Researcher: The target is a flavodoxin-like domain-containing protein from Thermodesulfobacteriota.

Target sequence: MDLYYFSYTGTSKEIALALARRFNAIPKEIKTYSFPYSFWLLLSFIPGFEIRANFEPPQSPYGVLVFPKWTFNCPPVTYFLKKISFEKLILIITYGGWREIPYGEYYKKLASKNCKEVEVIYIKRKLWERKKELSLLEIERNIKEVLNQFK

Starting antibody Fv, numbered sequentially along each chain: VH: QVQLVQSGAEVKKPGSSVKVSCKASGGTSDKYYISWVRQAPGQGLEYLGEVYMKRGNSNYNKKFKGRVTITADKSTSTAYMELSSLRSEDTAVYYCAREDYENFNPASAFEYWGQGTMVTVSS VL: DVVMTQSPLSLPVTLGQPASISCRSSQSLLLLQLFFRLNWFQQRPGQSPRRLIYKVTTRDSGVPDRFSGSGSGTDFTLKISRVEAEDVGVYYCMQYLHGPPTFGQGTKLEIK

Predicted starting complex, target first:
Amino acid sequence: MDLYYFSYTGTSKEIALALARRFNAIPKEIKTYSFPYSFWLLLSFIPGFEIRANFEPPQSPYGVLVFPKWTFNCPPVTYFLKKISFEKLILIITYGGWREIPYGEYYKKLASKNCKEVEVIYIKRKLWERKKELSLLEIERNIKEVLNQFK
Amino acid sequence: QVQLVQSGAEVKKPGSSVKVSCKASGGTSDKYYISWVRQAPGQGLEYLGEVYMKRGNSNYNKKFKGRVTITADKSTSTAYMELSSLRSEDTAVYYCAREDYENFNPASAFEYWGQGTMVTVSS
Amino acid sequence: DVVMTQSPLSLPVTLGQPASISCRSSQSLLLLQLFFRLNWFQQRPGQSPRRLIYKVTTRDSGVPDRFSGSGSGTDFTLKISRVEAEDVGVYYCMQYLHGPPTFGQGTKLEIK
């Protein structure tokens, strides 16, 4: 499986690195411009807006992508999801605690244009910070369940 | 035309609970929020929380977390707000308001309001 | 939470004269006015709140053009070019950028 992440504050990166160790995978960073926080905040209010990003090409029909919930849009992830395809993709969305479900519905719909099957997992940042090992085991179990259906 | 119709006025004793309903009609989408706002006599507006009618998940103002429960019945397009452990300072008019969340359109934020439900807490 | 502070809290005005209500946010929301999670509401005596303006400047349908909104940075203003008797009530600003929505304290507009 390909394991991708985009992270600004570090939570999505931390989760991706932990999963990379559990699955013996090489984590693939989605890299983009070093814009200040206020500029990213502005762009996060524009649904569908893309910001160019660089990333290693996929090498597997199965993908996992870890990225944060921003207000309405994470532009480098929007760019990424429009450029790649998978047979099965698992989106892992890290969030602070506000309106994560509509955000995930948006990205599931976007990714489904290029991916045959898309699943979404939501991870609250405060829960991850307090109970990392339990959260990681639950994420790992969900990934294995989804991927084991394909062998 | 979207309309929000709330349940009638209630008189409650301290320590009890109240459950106010808000029925939405006239819309064509299930992708909307019902938010709850209260106004104590002679006071301003205070946000309590919201429910996403499509999925039934709720968000709360942390000030009220633990005492307020906001739920949805999608089959009847009705949202409920329950406030427990009532105190005299919970005496207020309770409003529901609607926000359509389809296509992230900000034009719908608190566009439609219910008529209000007076809740009086007295011994 | 973002705190919204209105000024004045009480605004007596002579019929036909202009009125101006200010609203200030506790956080620098320099980008807020562009994407505009600031609304103005009117509450007439005994009624539910009614939205007048959304996205800082956009009037709702049926709102007279004597009402206008503006804002920059942390400062936002509702103006009434010529106050009419039907304008009596309490006016609230509301931010809706992050976390829970928050309202200003309200400005009570009265006719002198």

Modeller: Every structure and binding outcome here is predicted, not measured.

Researcher: The first candidate is VH p.Glu99Arg/VL p.Gly99Ile. In the starting design, our reference, the glutamate forms a salt bridge with target Arg99 and the glycine grazes target Trp98. Does this make the binder stick better?

Modeller: No, predicted binding is far worse, with no reliable placement on the target. Facing arginine with arginine probably turns attraction into repulsion, though the isoleucine may contribute.

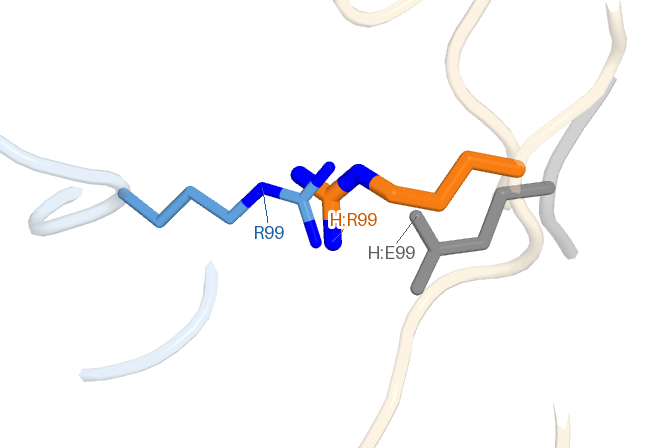
VH p.Glu99Arg is overlaid on the earlier pose beside target Arg99, with the old side chain gray, the new one orange and the target blue. Only one of the repeated predictions is pictured each time, with dashes for its possible hydrogen bonds; only those that persist from model to model count as bonds in the text.

Researcher: VH Glu50 lies against target Trp98 and pairs with target Arg99, while VH Asn57 contacts target Ile101. Is VH p.Glu50Asp/p.Asn57Gly a gain or a loss?

Modeller: A large predicted loss, leaving the pose uncertain. Aspartate keeps the charge but may be too short for the salt bridge, and glycine offers no side chain for packing.

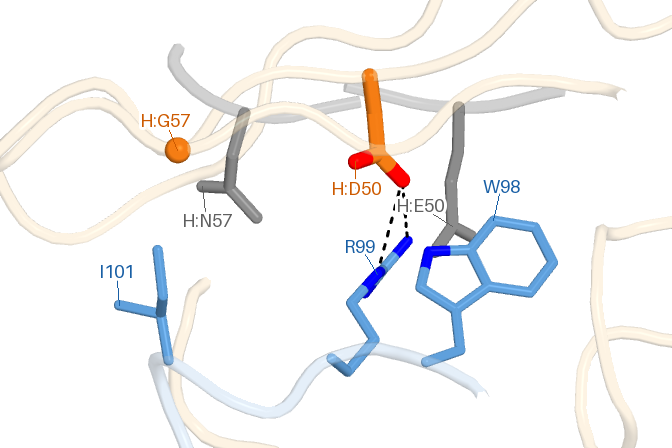
VH p.Glu50Asp/p.Asn57Gly is shown with target Trp98, Arg99 and Ile101.

Researcher: VH p.Glu50Leu/p.Tyr52Met/p.Glu99Tyr replaces both glutamates paired with target Arg99, plus a tyrosine that touches target Pro102 and hydrogen-bonds to target Glu105. Does it bind better?

Modeller: No, it is predicted to be far worse, and no dependable pose emerges. Removing both acidic partners of the arginine is a plausible cause, perhaps compounded by losing the tyrosine's hydrogen bond.

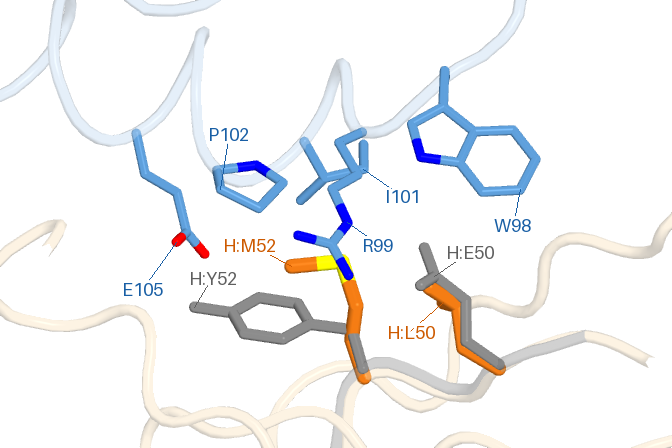
VH p.Glu50Leu/p.Tyr52Met is overlaid on the earlier pose with target Trp98, Arg99, Ile101, Pro102 and Glu105.

Researcher: In CDR-L1, VL Phe35 meets target Leu42, Phe45 and Ile46, and VL Arg37 rests against target Phe72. Is binding gained or reduced with VL p.Phe35Tyr/p.Arg37Asn?

Modeller: Reduced in the prediction, with no trustworthy contacts to inspect. An added hydroxyl and a short polar amide may suit this hydrophobic patch poorly, but their effects cannot be separated.

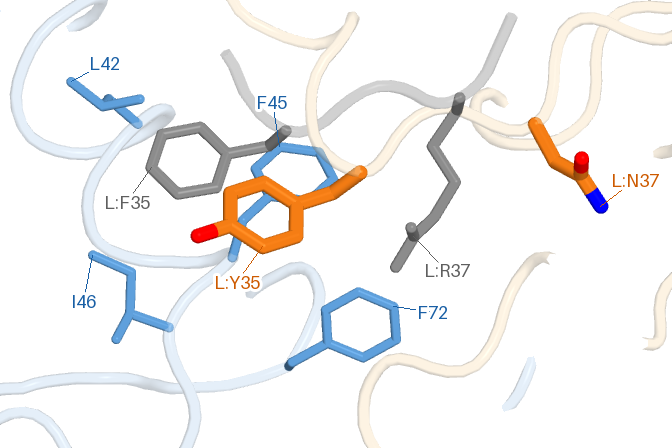
VL p.Phe35Tyr/p.Arg37Asn is shown with target Leu42, Phe45, Ile46 and Phe72.

Researcher: VH p.Tyr52Lys/p.Glu99Tyr replaces the tyrosine beside target Pro102 and Glu105, and one salt-bridge partner of target Arg99. How does it fare against the reference?

Modeller: It is predicted to fare far worse, without a settled pose, so the starting design remains the reference. Lysine could in principle pair with target Glu105, but that seems insufficient to replace a ring and an acid.

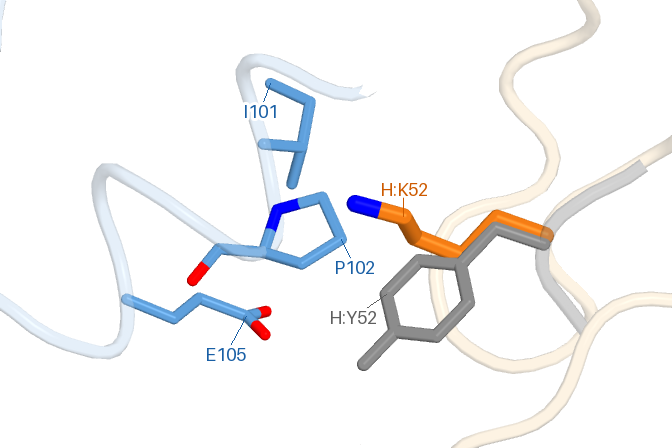
VH p.Tyr52Lys is overlaid on the earlier pose with target Ile101, Pro102 and Glu105.

Researcher: VL Leu31 contacts target Ser38, and VL Gly99 only brushes target Trp98. Does VL p.Leu31Pro/p.Gly99Phe make the binder stick better?

Modeller: Yes, it improves predicted binding and becomes the reference. VL Pro31 has no persistent contact, but VL Phe99 and Pro101 now lie against target Trp98, while VH Tyr47 and Asn59 leave it. Aromatic packing on the tryptophan may explain the gain, although the new proline could also help by reshaping CDR-L1.

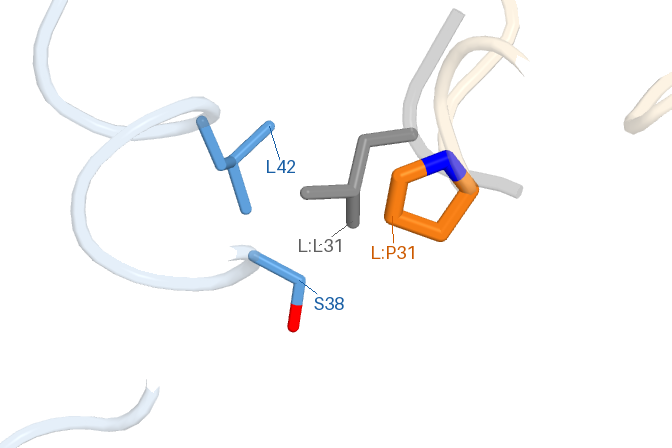
VL p.Leu31Pro is shown with target Ser38 and Leu42.

Researcher: VH Lys54 forms a salt bridge with target Glu105, VH Phe104 touches target Pro47, Phe72 and Tyr106, and VH Asn105 has no lasting contact. Is VH p.Lys54His/p.Phe104Gly/p.Asn105Ala a gain or a loss?

Modeller: A predicted gain, and all three substitutions carry forward. VH His54 and Gly104 only skim the target, but VH Ala105 and Pro106 take over target Phe72 from VH Tyr101, which now hydrogen-bonds to target Arg99. VH Asn103 reaches target Tyr106, while VH Tyr52 leaves target Pro102. Removing the bulky ring may let CDR-H3 settle into a better fit.

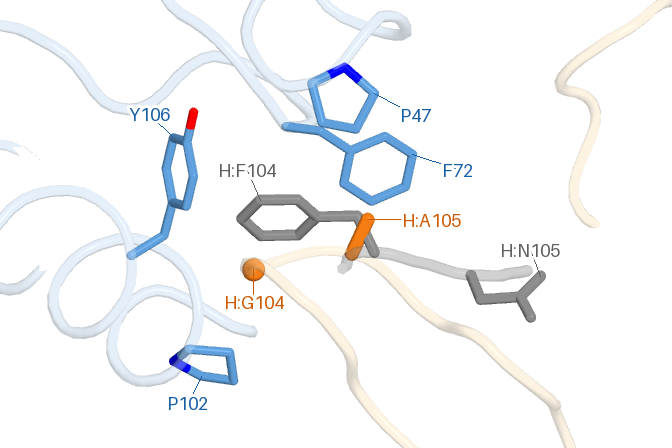
VH p.Phe104Gly/p.Asn105Ala is shown with target Pro47, Phe72, Pro102 and Tyr106, the old binder overlaid on the new pose.

Researcher: VH His54, VH Asn57 and VL His98 lightly touch target Glu105, Ile101 and Trp98, respectively. Does VH p.His54Tyr/VH p.Asn57Met/VL p.His98Phe bind better?

Modeller: No, modelled binding is worse. The tyrosine and methionine sit more fully against their partners, the phenylalanine stays peripheral, and VL Pro31 reaches target Leu41. These contacts do not explain the loss.

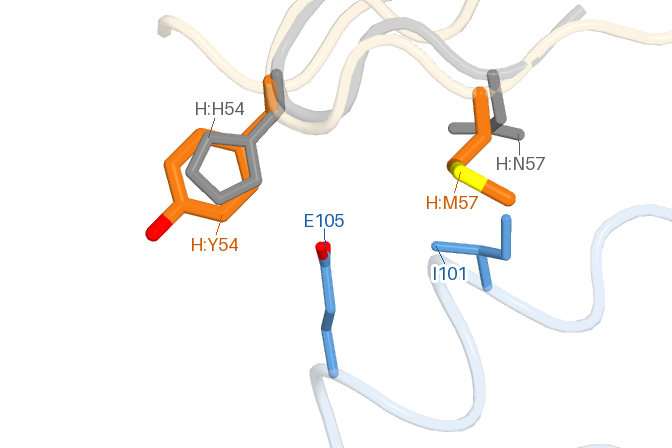
VH p.His54Tyr/p.Asn57Met is shown with target Ile101 and Glu105.

Researcher: In CDR-H1, VH Lys31 grazes target Glu105, and VH Tyr33 lies across target Arg99 and Pro102. Is binding gained or reduced with VH p.Lys31Glu/p.Tyr33Leu?

Modeller: Predicted binding is reduced. The glutamate pairs with target Lys109 but sits near the like-charged target Glu105. The leucine scarcely reaches target Arg99, which loses its bridge to VH Glu50, and VH Tyr52 trades target Glu105 for Pro102. The ring at VH 33 may support this polar network, and repulsion may also disturb it.

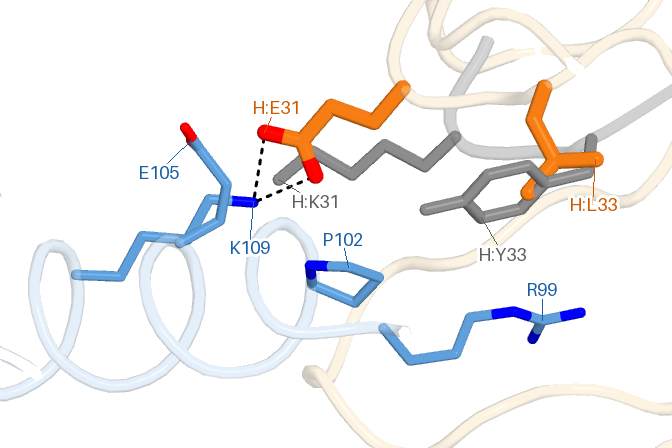
VH p.Lys31Glu/p.Tyr33Leu is shown with target Arg99, Pro102, Glu105 and Lys109.

Researcher: VH Tyr101 contacts target Arg99 and Pro102, hydrogen-bonding to the former, and VL Arg37 touches target Phe72. How does VH p.Tyr101Phe/VL p.Arg37Met fare?

Modeller: It fares better in the prediction and becomes the reference. Phenylalanine keeps the packing without the hydrogen bond, methionine meets both target Phe45 and Phe72, and VH Tyr52 regains target Pro102. A flexible, uncharged side chain probably suits those two rings, though neither substitution is tried alone.

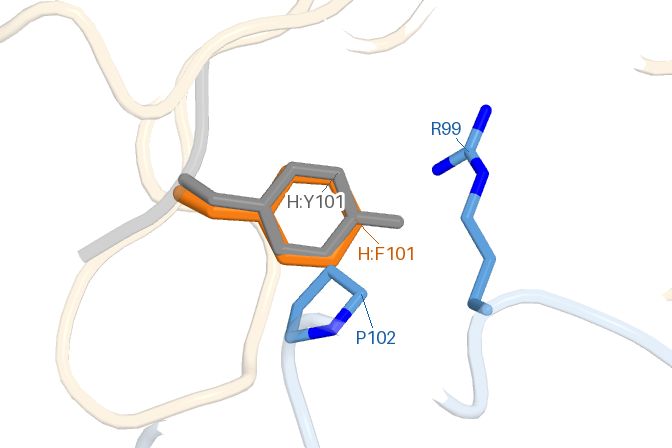
VH p.Tyr101Phe is shown with target Arg99 and Pro102.

Researcher: In this reference, VH His54 hydrogen-bonds to target Glu105, VH Asn57 contacts target Ile101, and VH Ser58 has no regular partner. Does VH p.His54Lys/p.Asn57Ser/p.Ser58Thr make it stick better?

Modeller: No, predicted binding stays roughly where it is, so the reference stands. Lysine restores the salt bridge, serine hardly reaches the isoleucine, and threonine remains unengaged. Better charge pairing may offset lighter packing.

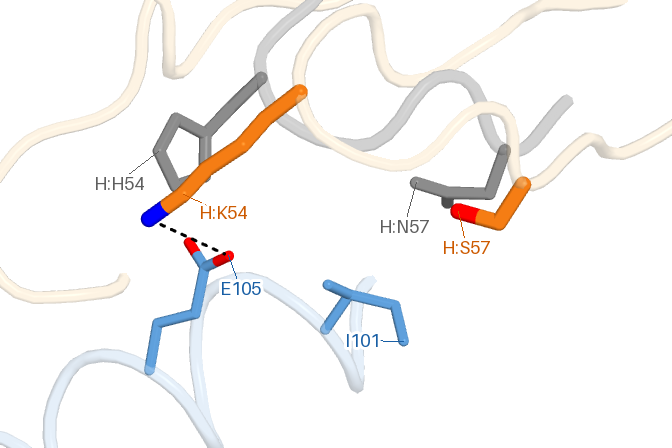
VH p.His54Lys/p.Asn57Ser is shown with target Ile101 and Glu105.

Researcher: VH Ala105 contacts target Phe72, VL Leu32 contacts target Leu42, and VL His98 brushes target Trp98. Is VH p.Ala105Val/VL p.Leu32Met/VL p.His98Trp a gain or a loss?

Modeller: Seemingly neither; it is a predicted wash and is not kept. Those contacts persist, and valine adds target Pro47. VH Asn103 hydrogen-bonds to target Lys109 and VL Gln33 reaches target Leu41 and Phe45, but VH Tyr52 and VL Phe35 lose some packing, possibly cancelling the benefit.

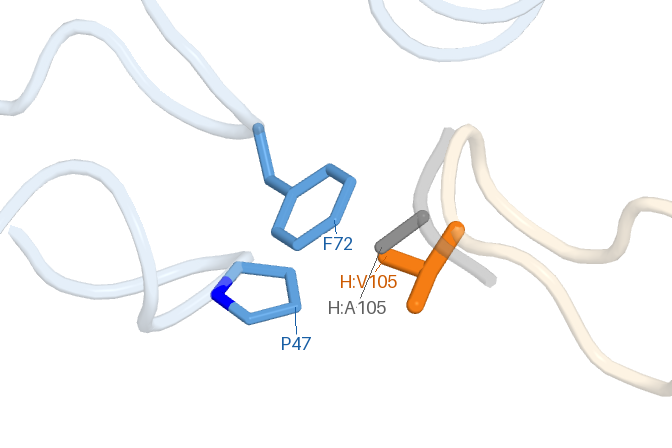
VH p.Ala105Val is shown with target Pro47 and Phe72.

Researcher: VH p.His54Lys/VL p.His98Glu replaces the histidine bonded to target Glu105 and the one skimming target Trp98. Does it bind better?

Modeller: No, computed binding is about the same, and the reference stays. Lysine again forms its salt bridge, while glutamate remains marginal. VL Phe35 leaves target Leu42 and Phe45, VL Phe36 picks up the latter, and VH Lys31 nears the like-charged target Lys109. Either histidine or lysine seems adequate at VH 54.

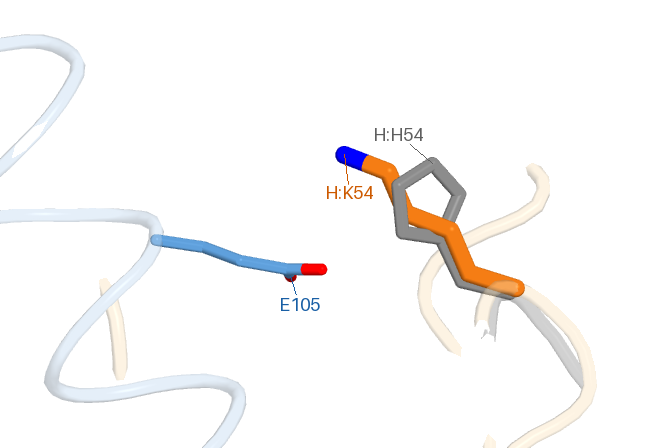
VH p.His54Lys is shown with target Glu105.

Researcher: VH Ala107 has no stable contact, VL Leu30 touches target Leu41 and Phe45, and VL Phe35 covers target Leu42, Phe45 and Ile46. Is binding gained or reduced with VH p.Ala107Thr/VL p.Leu30Pro/VL p.Phe35Arg?

Modeller: Neither; predicted binding is essentially unchanged, and the candidate is not kept. Threonine and arginine make no consistent contact, and proline retains only target Leu41. VL Phe36 moves onto target Phe45, which may compensate.

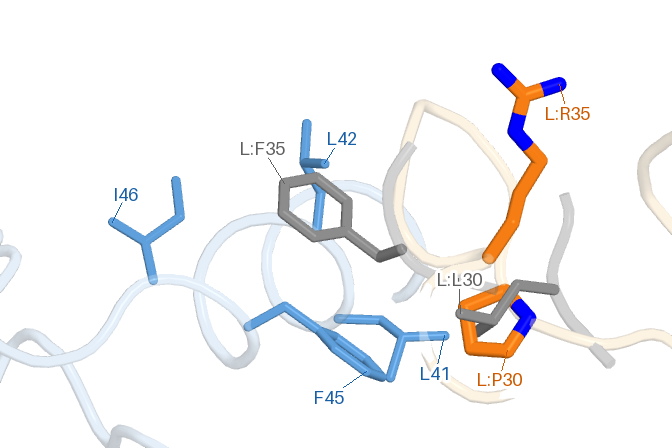
VL p.Leu30Pro/p.Phe35Arg is shown with target Leu41, Leu42, Phe45 and Ile46.

Researcher: Which design is best overall?

Modeller: The one combining VH p.Lys54His/p.Tyr101Phe/p.Phe104Gly/p.Asn105Ala with VL p.Leu31Pro/p.Arg37Met/p.Gly99Phe. It is predicted to bind far better than the start, with a confidently modelled interface.

Final sequence: VH: QVQLVQSGAEVKKPGSSVKVSCKASGGTSDKYYISWVRQAPGQGLEYLGEVYMHRGNSNYNKKFKGRVTITADKSTSTAYMELSSLRSEDTAVYYCAREDFENGAPASAFEYWGQGTMVTVSS VL: DVVMTQSPLSLPVTLGQPASISCRSSQSLLPLQLFFMLNWFQQRPGQSPRRLIYKVTTRDSGVPDRFSGSGSGTDFTLKISRVEAEDVGVYYCMQYLHFPPTFGQGTKLEIK

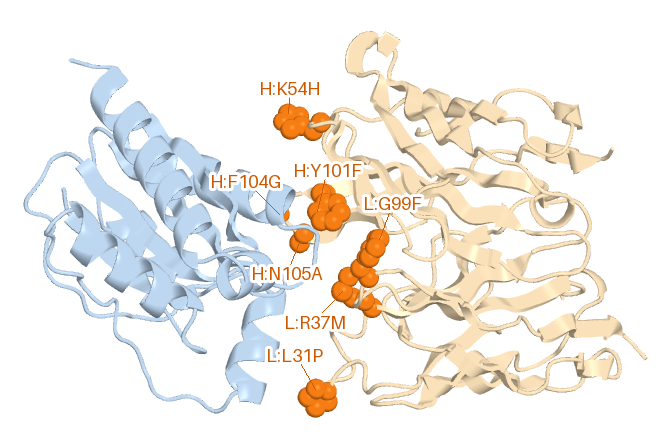
The whole final complex shows the target pale blue, the binder pale orange and side chains that differ from the start as orange spheres.

Researcher: What does this target want from a binder?

Modeller: The predictions favor glutamates at VH 50 and 99 around target Arg99, with aromatic rings at VH 33 and 101 against that arginine and target Pro102. Target Glu105 suits hydrogen-bond donors and positive charge, supplied by VH Tyr52, Arg55 and either histidine or lysine at 54.

Elsewhere they favor hydrophobic packing: VL Phe99 and Pro101 on target Trp98, VL Met37 on target Phe45 and Phe72, and small residues at VH 104 and 105 near target Phe72. CDR-L1 also covers target Leu41, Leu42 and Ile46, although VL Phe35 appears replaceable when a neighboring ring steps in.

They disfavor removing or shortening those glutamates, losing the rings at VH 33 or 52, placing acid beside target Glu105, or putting a short polar residue at VL 37. Extra contacts alone do not ensure better predicted binding, and because the substitutions come in groups, each position's preference remains an inference.